A nanobody against a bacterial SCO family protein

The starting design was a 118-residue nanobody, modelled with its CDR3 and one framework face against an SCO family protein from Pseudobdellovibrionaceae. None of these binders was made or assayed, and all structures and binding outcomes are computed. Numbering runs sequentially along each chain, without an antibody scheme.

Target: MCQGHEWRFQMKYLFLLTMILGHVTFAHDKHTDSLKAGTPLGGTSILQLDSSWKNQKGESVKLTDLRGKNRFVVMLYTRCDTACPLIVEDLKGIATEIDSKNADKVEVSIFSLDSLRESPASLLAFSKKRKLPSQWGLLTSDSDAVAELAAALGVRYKRLQNGDFIHSNVIYFLNKNGEVVAQKEGLKTPRTEFLKQVRKNL

Starting design: QVQLQESGGGLVQAGGSLRLSCAASAALSDDYFMGWYRQAPGKERAAAAAATSDGTTVAADSVKGRFTISRDNAKNTVYLQMNSLKPEDTAVYYCAAFIEGGSQAEYWGQGTQVTVSS

Modelled complex:
Amino acid sequence: MCQGHEWRFQMKYLFLLTMILGHVTFAHDKHTDSLKAGTPLGGTSILQLDSSWKNQKGESVKLTDLRGKNRFVVMLYTRCDTACPLIVEDLKGIATEIDSKNADKVEVSIFSLDSLRESPASLLAFSKKRKLPSQWGLLTSDSDAVAELAAALGVRYKRLQNGDFIHSNVIYFLNKNGEVVAQKEGLKTPRTEFLKQVRKNL
Amino acid sequence: QVQLQESGGGLVQAGGSLRLSCAASAALSDDYFMGWYRQAPGKERAAAAAATSDGTTVAADSVKGRFTISRDNAKNTVYLQMNSLKPEDTAVYYCAAFIEGGSQAEYWGQGTQVTVSS
Repeated sequence: MCQGHEWRFQMKYLFLLTMILGHVTFAHDKHTDSLKAGTPLGGTSILQLDSSWKNQKGESVKLTDLRGKNRFVVMLYTRCDTACPLIVEDLKGIATEIDSKNADKVEVSIFSLDSLRESPASLLAFSKKRKLPSQWGLLTSDSDAVAELAAALGVRYKRLQNGDFIHSNVIYFLNKNGEVVAQKEGLKTPRTEFLKQVRKNL
Repeated sequence: QVQLQESGGGLVQAGGSLRLSCAASAALSDDYFMGWYRQAPGKERAAAAAATSDGTTVAADSVKGRFTISRDNAKNTVYLQMNSLKPEDTAVYYCAAFIEGGSQAEYWGQGTQVTVSS
């Protein structure tokens, strides 16, 4: 009891000093921090999720329909003008390199983060704009499905007031049971180690 | 505010080379990528290449082997070395600075024209 009172005065001054110093360094919410991917839920397959998605052709896709194929997975949104186009170009190169050396093709699924604004038609337009292979799946669903899939993969994202997103940029490699077995975090990570892990799990 | 200024564009014969520069008016934090985007006539702007402050680079497959990005942090400058140029590379080339998690570049340059004659 007696120590708490004296201790609280010292904590007040420490908190105030920290708050002032933190305010000086708190350009934090502008662009000093990027969102980093969390760890995927261990042992969790995306095939355990019940959500339904629509692809760019307007077809309904359950995540369980993805079973039986190795797959690259990315969550992004199509109005992102900076990192997402580079991630997509990186993904094209990765997919091509793996397919040229394997009898079984690895599938690619791109899941939209922007449930409110992206539709099958907008995903098709994006596919054409970026000249994506027609066999790639581009998928949209409601906000609950997006949040659930992002949590299962470890994707972090935040919708801004202007409708744009801040999100982690990760290329995931999933085995035939829909489990994450390798990932490439963003543009900073070279392909070399990722491709090594992908090949180990083909 | 940070301003980005491109230079080094121009007219070049097919098969030729150009080197683009983009200087930032102030240092950017280590989290920023600096990169090059291009917009051909009648087309939407497309990514070409980007570099981190620590020297990690990424490039679109359409330009790999021909274009090399490099970054000089001491000069707050990113370079795009363009070799084996083709008429299809004709575009306005824009410099951008962005944080990887952000959906939009915080800073854009005004662009520099590159024209590749056949």

In CDR3, Gly101, Gly102, Ser103 and Gln104 hydrogen-bonded to the target's Tyr77–Thr82 loop and nearby His167, while Glu100 reached target Asn169 and Leu187. Binder Phe98 lay against target Thr82, Ala83 and Leu86. Framework Tyr37 also held Thr82, and Ala47 and Ala60 rested on the target helix carrying Pro85, Leu86 and Glu89. The binder's Phe33, Thr52 and Thr56 gathered around target Lys188.

Round 1 tried G101F+Q104H, and computed binding fell sharply. Gly101 had made a main-chain hydrogen bond with target His167, and Gln104 had bonded to the backbone of target Arg79. The variant found no reliable pose. The new rings may have disturbed the fit of CDR3, but the blame could not be divided.

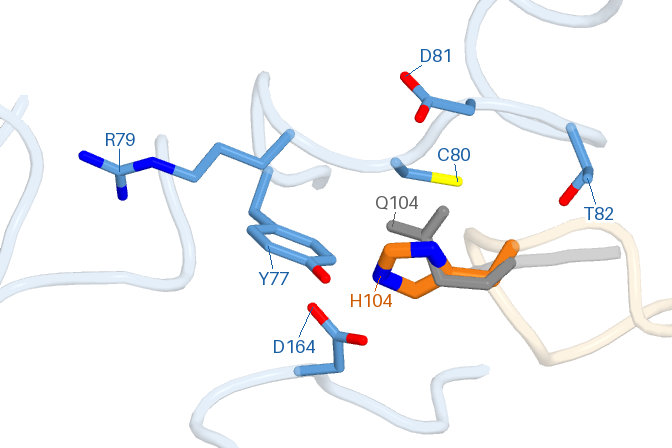
Q104H near target Arg79, Asp81 and Asp164, with the variant laid onto the earlier pose, the old side chain gray, the new one orange and target residues blue. These views use one predicted model apiece and draw its polar contacts as dashes; the text counts only contacts that most of the models share.

In round 2, Y32D was predicted to bind worse. Tyr32 in CDR1 had no consistent target contact, yet the variant could not be placed with confidence. The contacts left this unexplained. Perhaps the ring supported the binder's own loops, or a further acid beside its Asp30 and Asp31 was unwelcome near target Asp33.

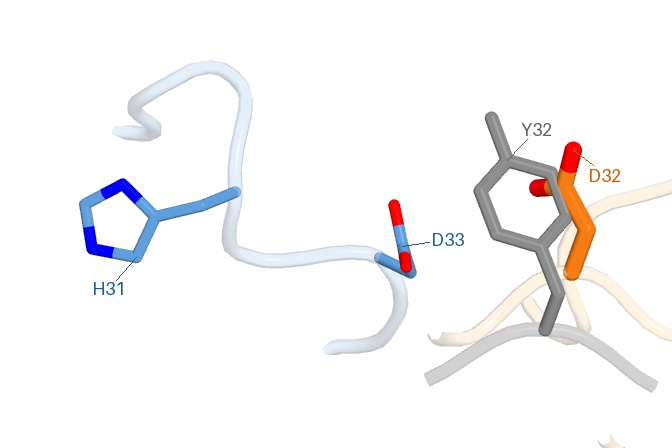
Y32D with target His31 and Asp33.

Round 3 brought F33I+G102Y, which outperformed the start in silico. Tyr102 kept the glycine's backbone hydrogen bond to target Thr82, while adding a hydrogen bond to target Thr32 and packing against Ile166. Ile33 stayed on target Leu187 but gave up Lys188, which now formed a salt bridge with binder Asp31. Filling the space beside Ile166 plausibly helped, though neither mutation was tested alone. The pair became the working design.

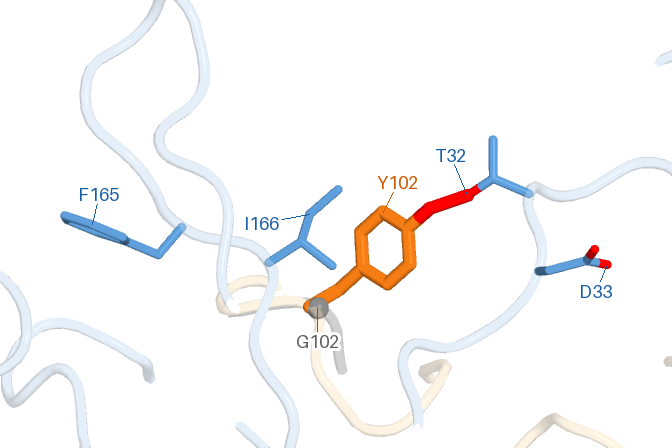
G102Y among target Thr32, Asp33, Phe165 and Ile166.

D54W+F98T, in round 4, was predicted to bind much worse. Trp54 in CDR2 leaned on target Lys188, which the aspartate had only grazed, but binder Thr56 lost its hold on that lysine. Phe98 had covered target Thr82, Ala83, Leu86 and Leu187, whereas threonine merely brushed the first two. Uncovering this largely nonpolar patch was a likely cost, although the tryptophan may have contributed.

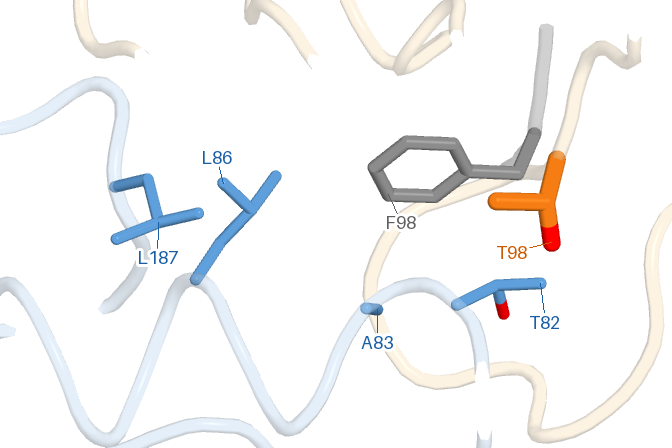
F98T facing target Thr82, Ala83, Leu86 and Leu187.

Computed binding went down with E100S in round 5. The glutamate had lain along target Asn169, Gly186 and Leu187 and hydrogen-bonded to the Leu187 backbone. Serine lost all of this and made only glancing contact with Lys188. It was probably too short to reach across to that loop.

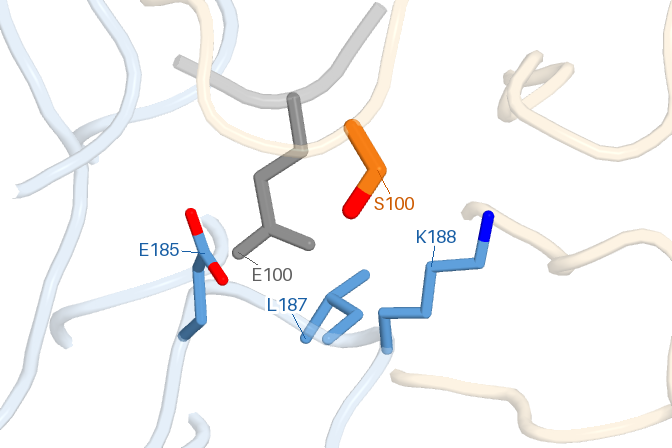
E100S near target Glu185, Leu187 and Lys188, with the old binder laid onto the new pose.

Round 6 combined T56L+F98L and left predicted binding about the same, so neither was kept. Leu56 in CDR2 traded the threonine's hydrogen bond to the target Lys188 backbone for packing along Lys188, Thr189 and Pro190. Leu98 retained target Thr82 and Ala83 but fell short of Leu86 and Leu187. A gain at one site may have offset a loss at the other.

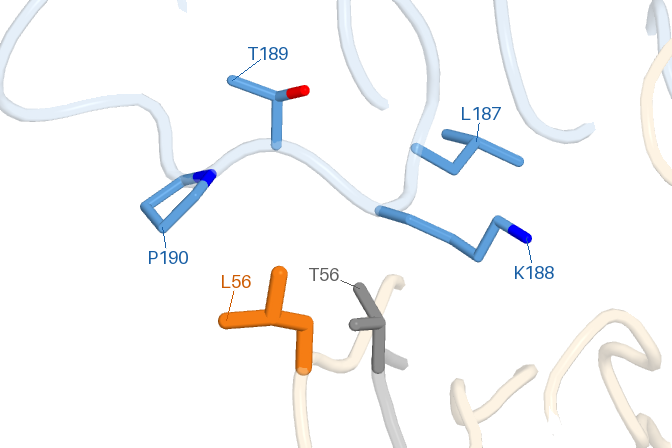
T56L beside target Leu187, Lys188, Thr189 and Pro190.

With Q104R in round 7, computed binding went up. In the working design, Gln104 had been only loosely in touch with the target. Arginine restored the hydrogen bond to the Arg79 backbone and formed salt bridges with target Asp81 and Asp164. A long, positive side chain seemed well matched to these neighboring acids, even though binder Asp31 lost its bridge to Lys188. Arg104 was carried forward.

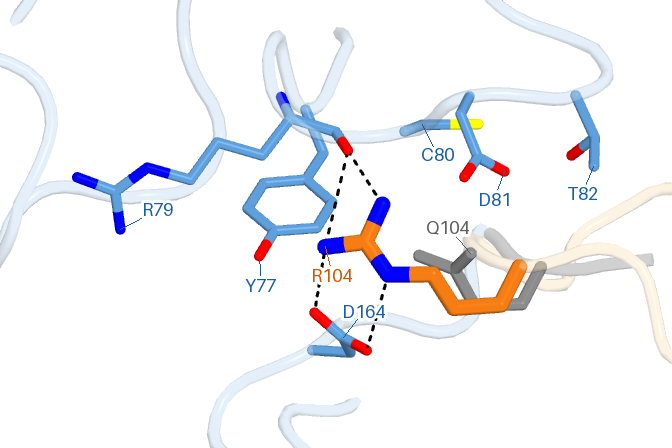
Q104R with target Arg79, Asp81 and Asp164.

Round 8 tested D31Y, with no appreciable change in predicted binding. The aspartate in CDR1 had rested on target Thr32, and the tyrosine rested on target His31 instead. Exchanging one peripheral contact for another apparently mattered little, and Asp31 stayed.

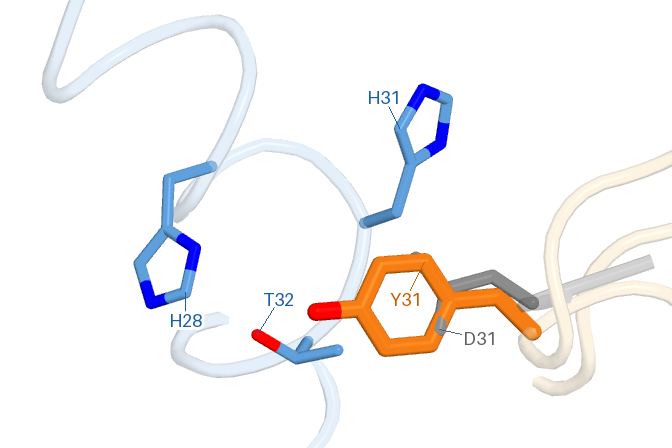
D31Y near target His28, His31 and Thr32.

T56V+I99L was predicted to bind better in round 9. Valine is shaped like threonine but has a methyl in place of the hydroxyl. It gave up the hydrogen bond to the target Lys188 backbone and packed along Lys188, Thr189 and Pro190, as leucine had. In CDR3, Ile99 had skimmed target His31 and Thr32, while Leu99 made no lasting contact. Binder Phe98 also regained target Leu86. The contacts pointed toward valine, but an indirect effect of Leu99 was equally possible. Both entered the working design.

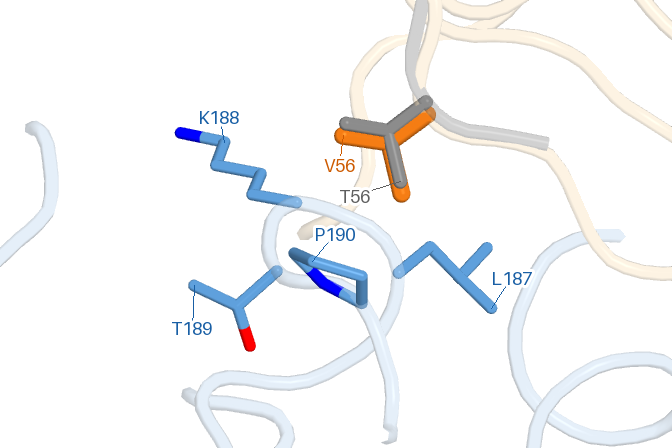
T56V alongside target Leu187, Lys188, Thr189 and Pro190.

In round 10, V56Y underperformed the working design in silico. The tyrosine kept target Lys188 and Pro190 and reached Leu187, but lost Thr189, and binder Glu100 no longer packed against target Asn169. The ring may have been too bulky to sit on this loop without shifting its neighbors.

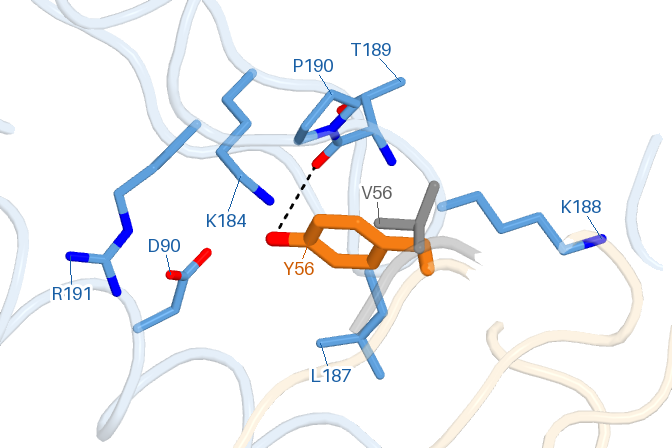
V56Y with target Leu187 through Arg191.

Round 11, S103R, produced a large drop in computed binding. Ser103 had nestled against target Tyr77, Cys80 and Asp164, bonding to the backbones of Asp81 and Phe165. Arginine lost the Phe165 bond and formed salt bridges with Asp81 and Asp164, but also brought its charge close to target Arg79. Meanwhile binder Arg104 lost its links to Arg79 and Asp81. The new arginine appeared to crowd the site and compete with a well-placed neighbor.

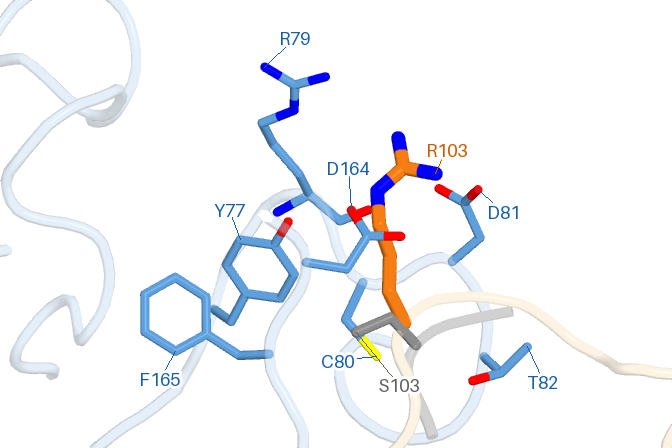
S103R among target Tyr77, Arg79, Cys80, Asp81 and Asp164.

The F98L+S103W variant of round 12 was predicted to bind far worse. Trp103 hydrogen-bonded to target Asp164 and lay against it and Ile166, abandoning the serine's contacts with Tyr77, Cys80, Asp81 and Phe165. Leu98 lost target Leu187, and framework Ala47 and Ala60 slipped from Leu86 and Glu89 on the target helix. The indole probably could not fit where serine had sat, though the leucine's share was unknown.

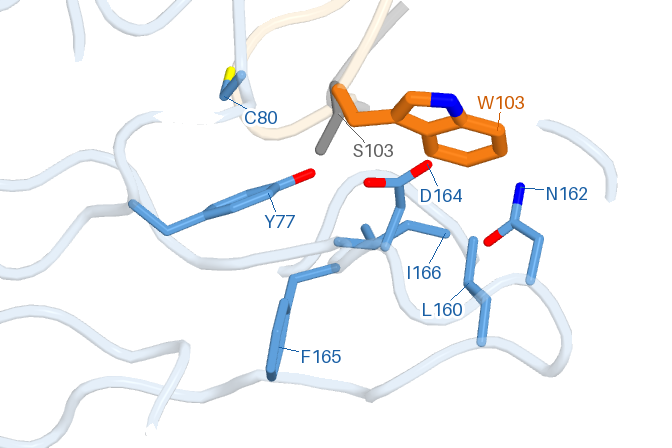
S103W with target Tyr77, Cys80, Asp164, Phe165 and Ile166.

Round 13 introduced G101D, and computed binding rose. Aspartate preserved the main-chain hydrogen bond with target His167 and added packing against that residue, while binder Glu100 gained contact with target Lys188. This position therefore did not require glycine. A short polar side chain seemed to add contact without upsetting the backbone pairing, and it joined the working design.

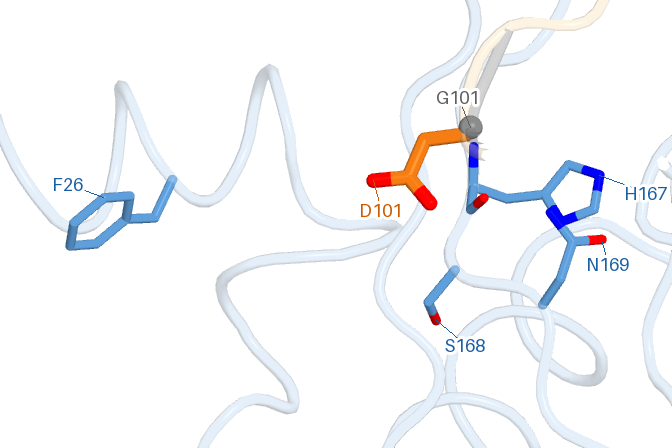
G101D beside target His167, Ser168 and Asn169.

In round 14, D31W+F98L underperformed in silico. Asp31 had no stable partner by then, and tryptophan only flanked target Asp29, Thr32, Lys36 and Lys188 loosely. Leu98 again failed to reach target Leu187, and binder Ala47 came away from target Pro85 and Leu86. The recurring loss of Leu187 suggested that leucine covered this patch less well, although F98L was never tried alone.

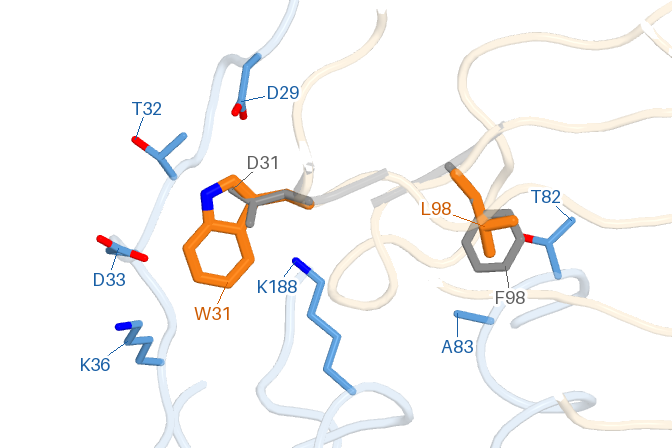
D31W+F98L near target Asp29, Thr32, Thr82, Ala83 and Lys188, with the old binder laid onto the new pose.

S103T, in round 15, was predicted to bind worse. Threonine kept the serine's contacts with target Tyr77, Cys80 and Asp81, and added packing and a hydrogen bond at Phe165. These contacts did not account for the decline. The extra methyl may have strained a tight site, which would agree with the arginine and tryptophan results.

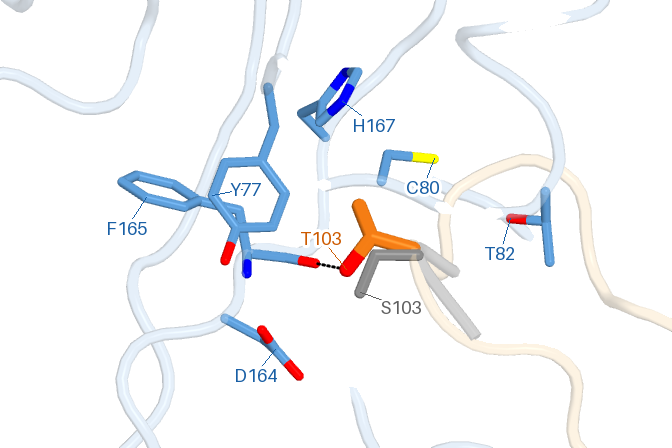
S103T among target Tyr77, Cys80, Asp164 and Phe165.

The best design overall was the one from round 13, carrying F33I+T56V+I99L+G101D+G102Y+Q104R. It was predicted to bind far better than the start, with a confidently modelled interface.

Final design: QVQLQESGGGLVQAGGSLRLSCAASAALSDDYIMGWYRQAPGKERAAAAAATSDGVTVAADSVKGRFTISRDNAKNTVYLQMNSLKPEDTAVYYCAAFLEDYSRAEYWGQGTQVTVSS

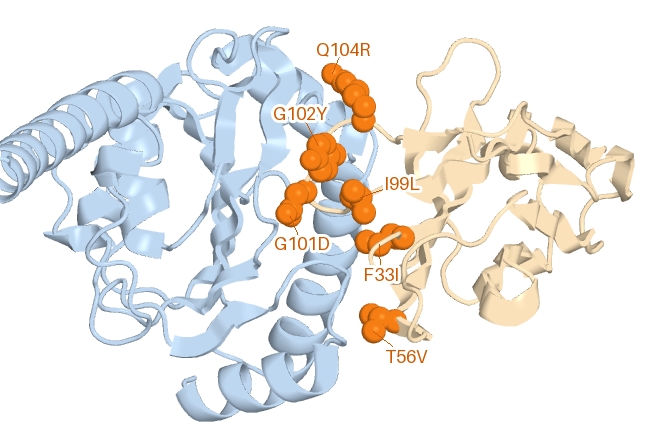
The whole final complex, with the target pale blue, the binder pale orange and side chains that differ from the start as orange spheres.

For this target, the predictions favor a closely fitted CDR3. They point to phenylalanine at binder position 98 over the target's Thr82, Ala83, Leu86 and Leu187, and to a glutamate at 100 long enough to bond to the Leu187 backbone. They favor aspartate at 101 against His167, a small serine at 103 beside Tyr77 and Cys80, and arginine at 104 pairing with Asp81 and Asp164. Tyrosine at 102 on Ile166, isoleucine at 33 on Leu187 and valine at 56 along Lys188–Pro190 also look suitable, though each arrived with another mutation. Binder Tyr37, Ala47, Val58 and Ala60 supported the pose on Thr82 and the adjoining helix, but were never varied.

The predictions argue against anything larger than serine at 103, a second arginine competing for the same acids, a short side chain at 100, tyrosine at 56, aspartate at 32 and, less certainly, a smaller residue at 98. Aromatics at peripheral position 31 brought no computed gain. New contacts tended to help when they left the existing fit of CDR3 intact.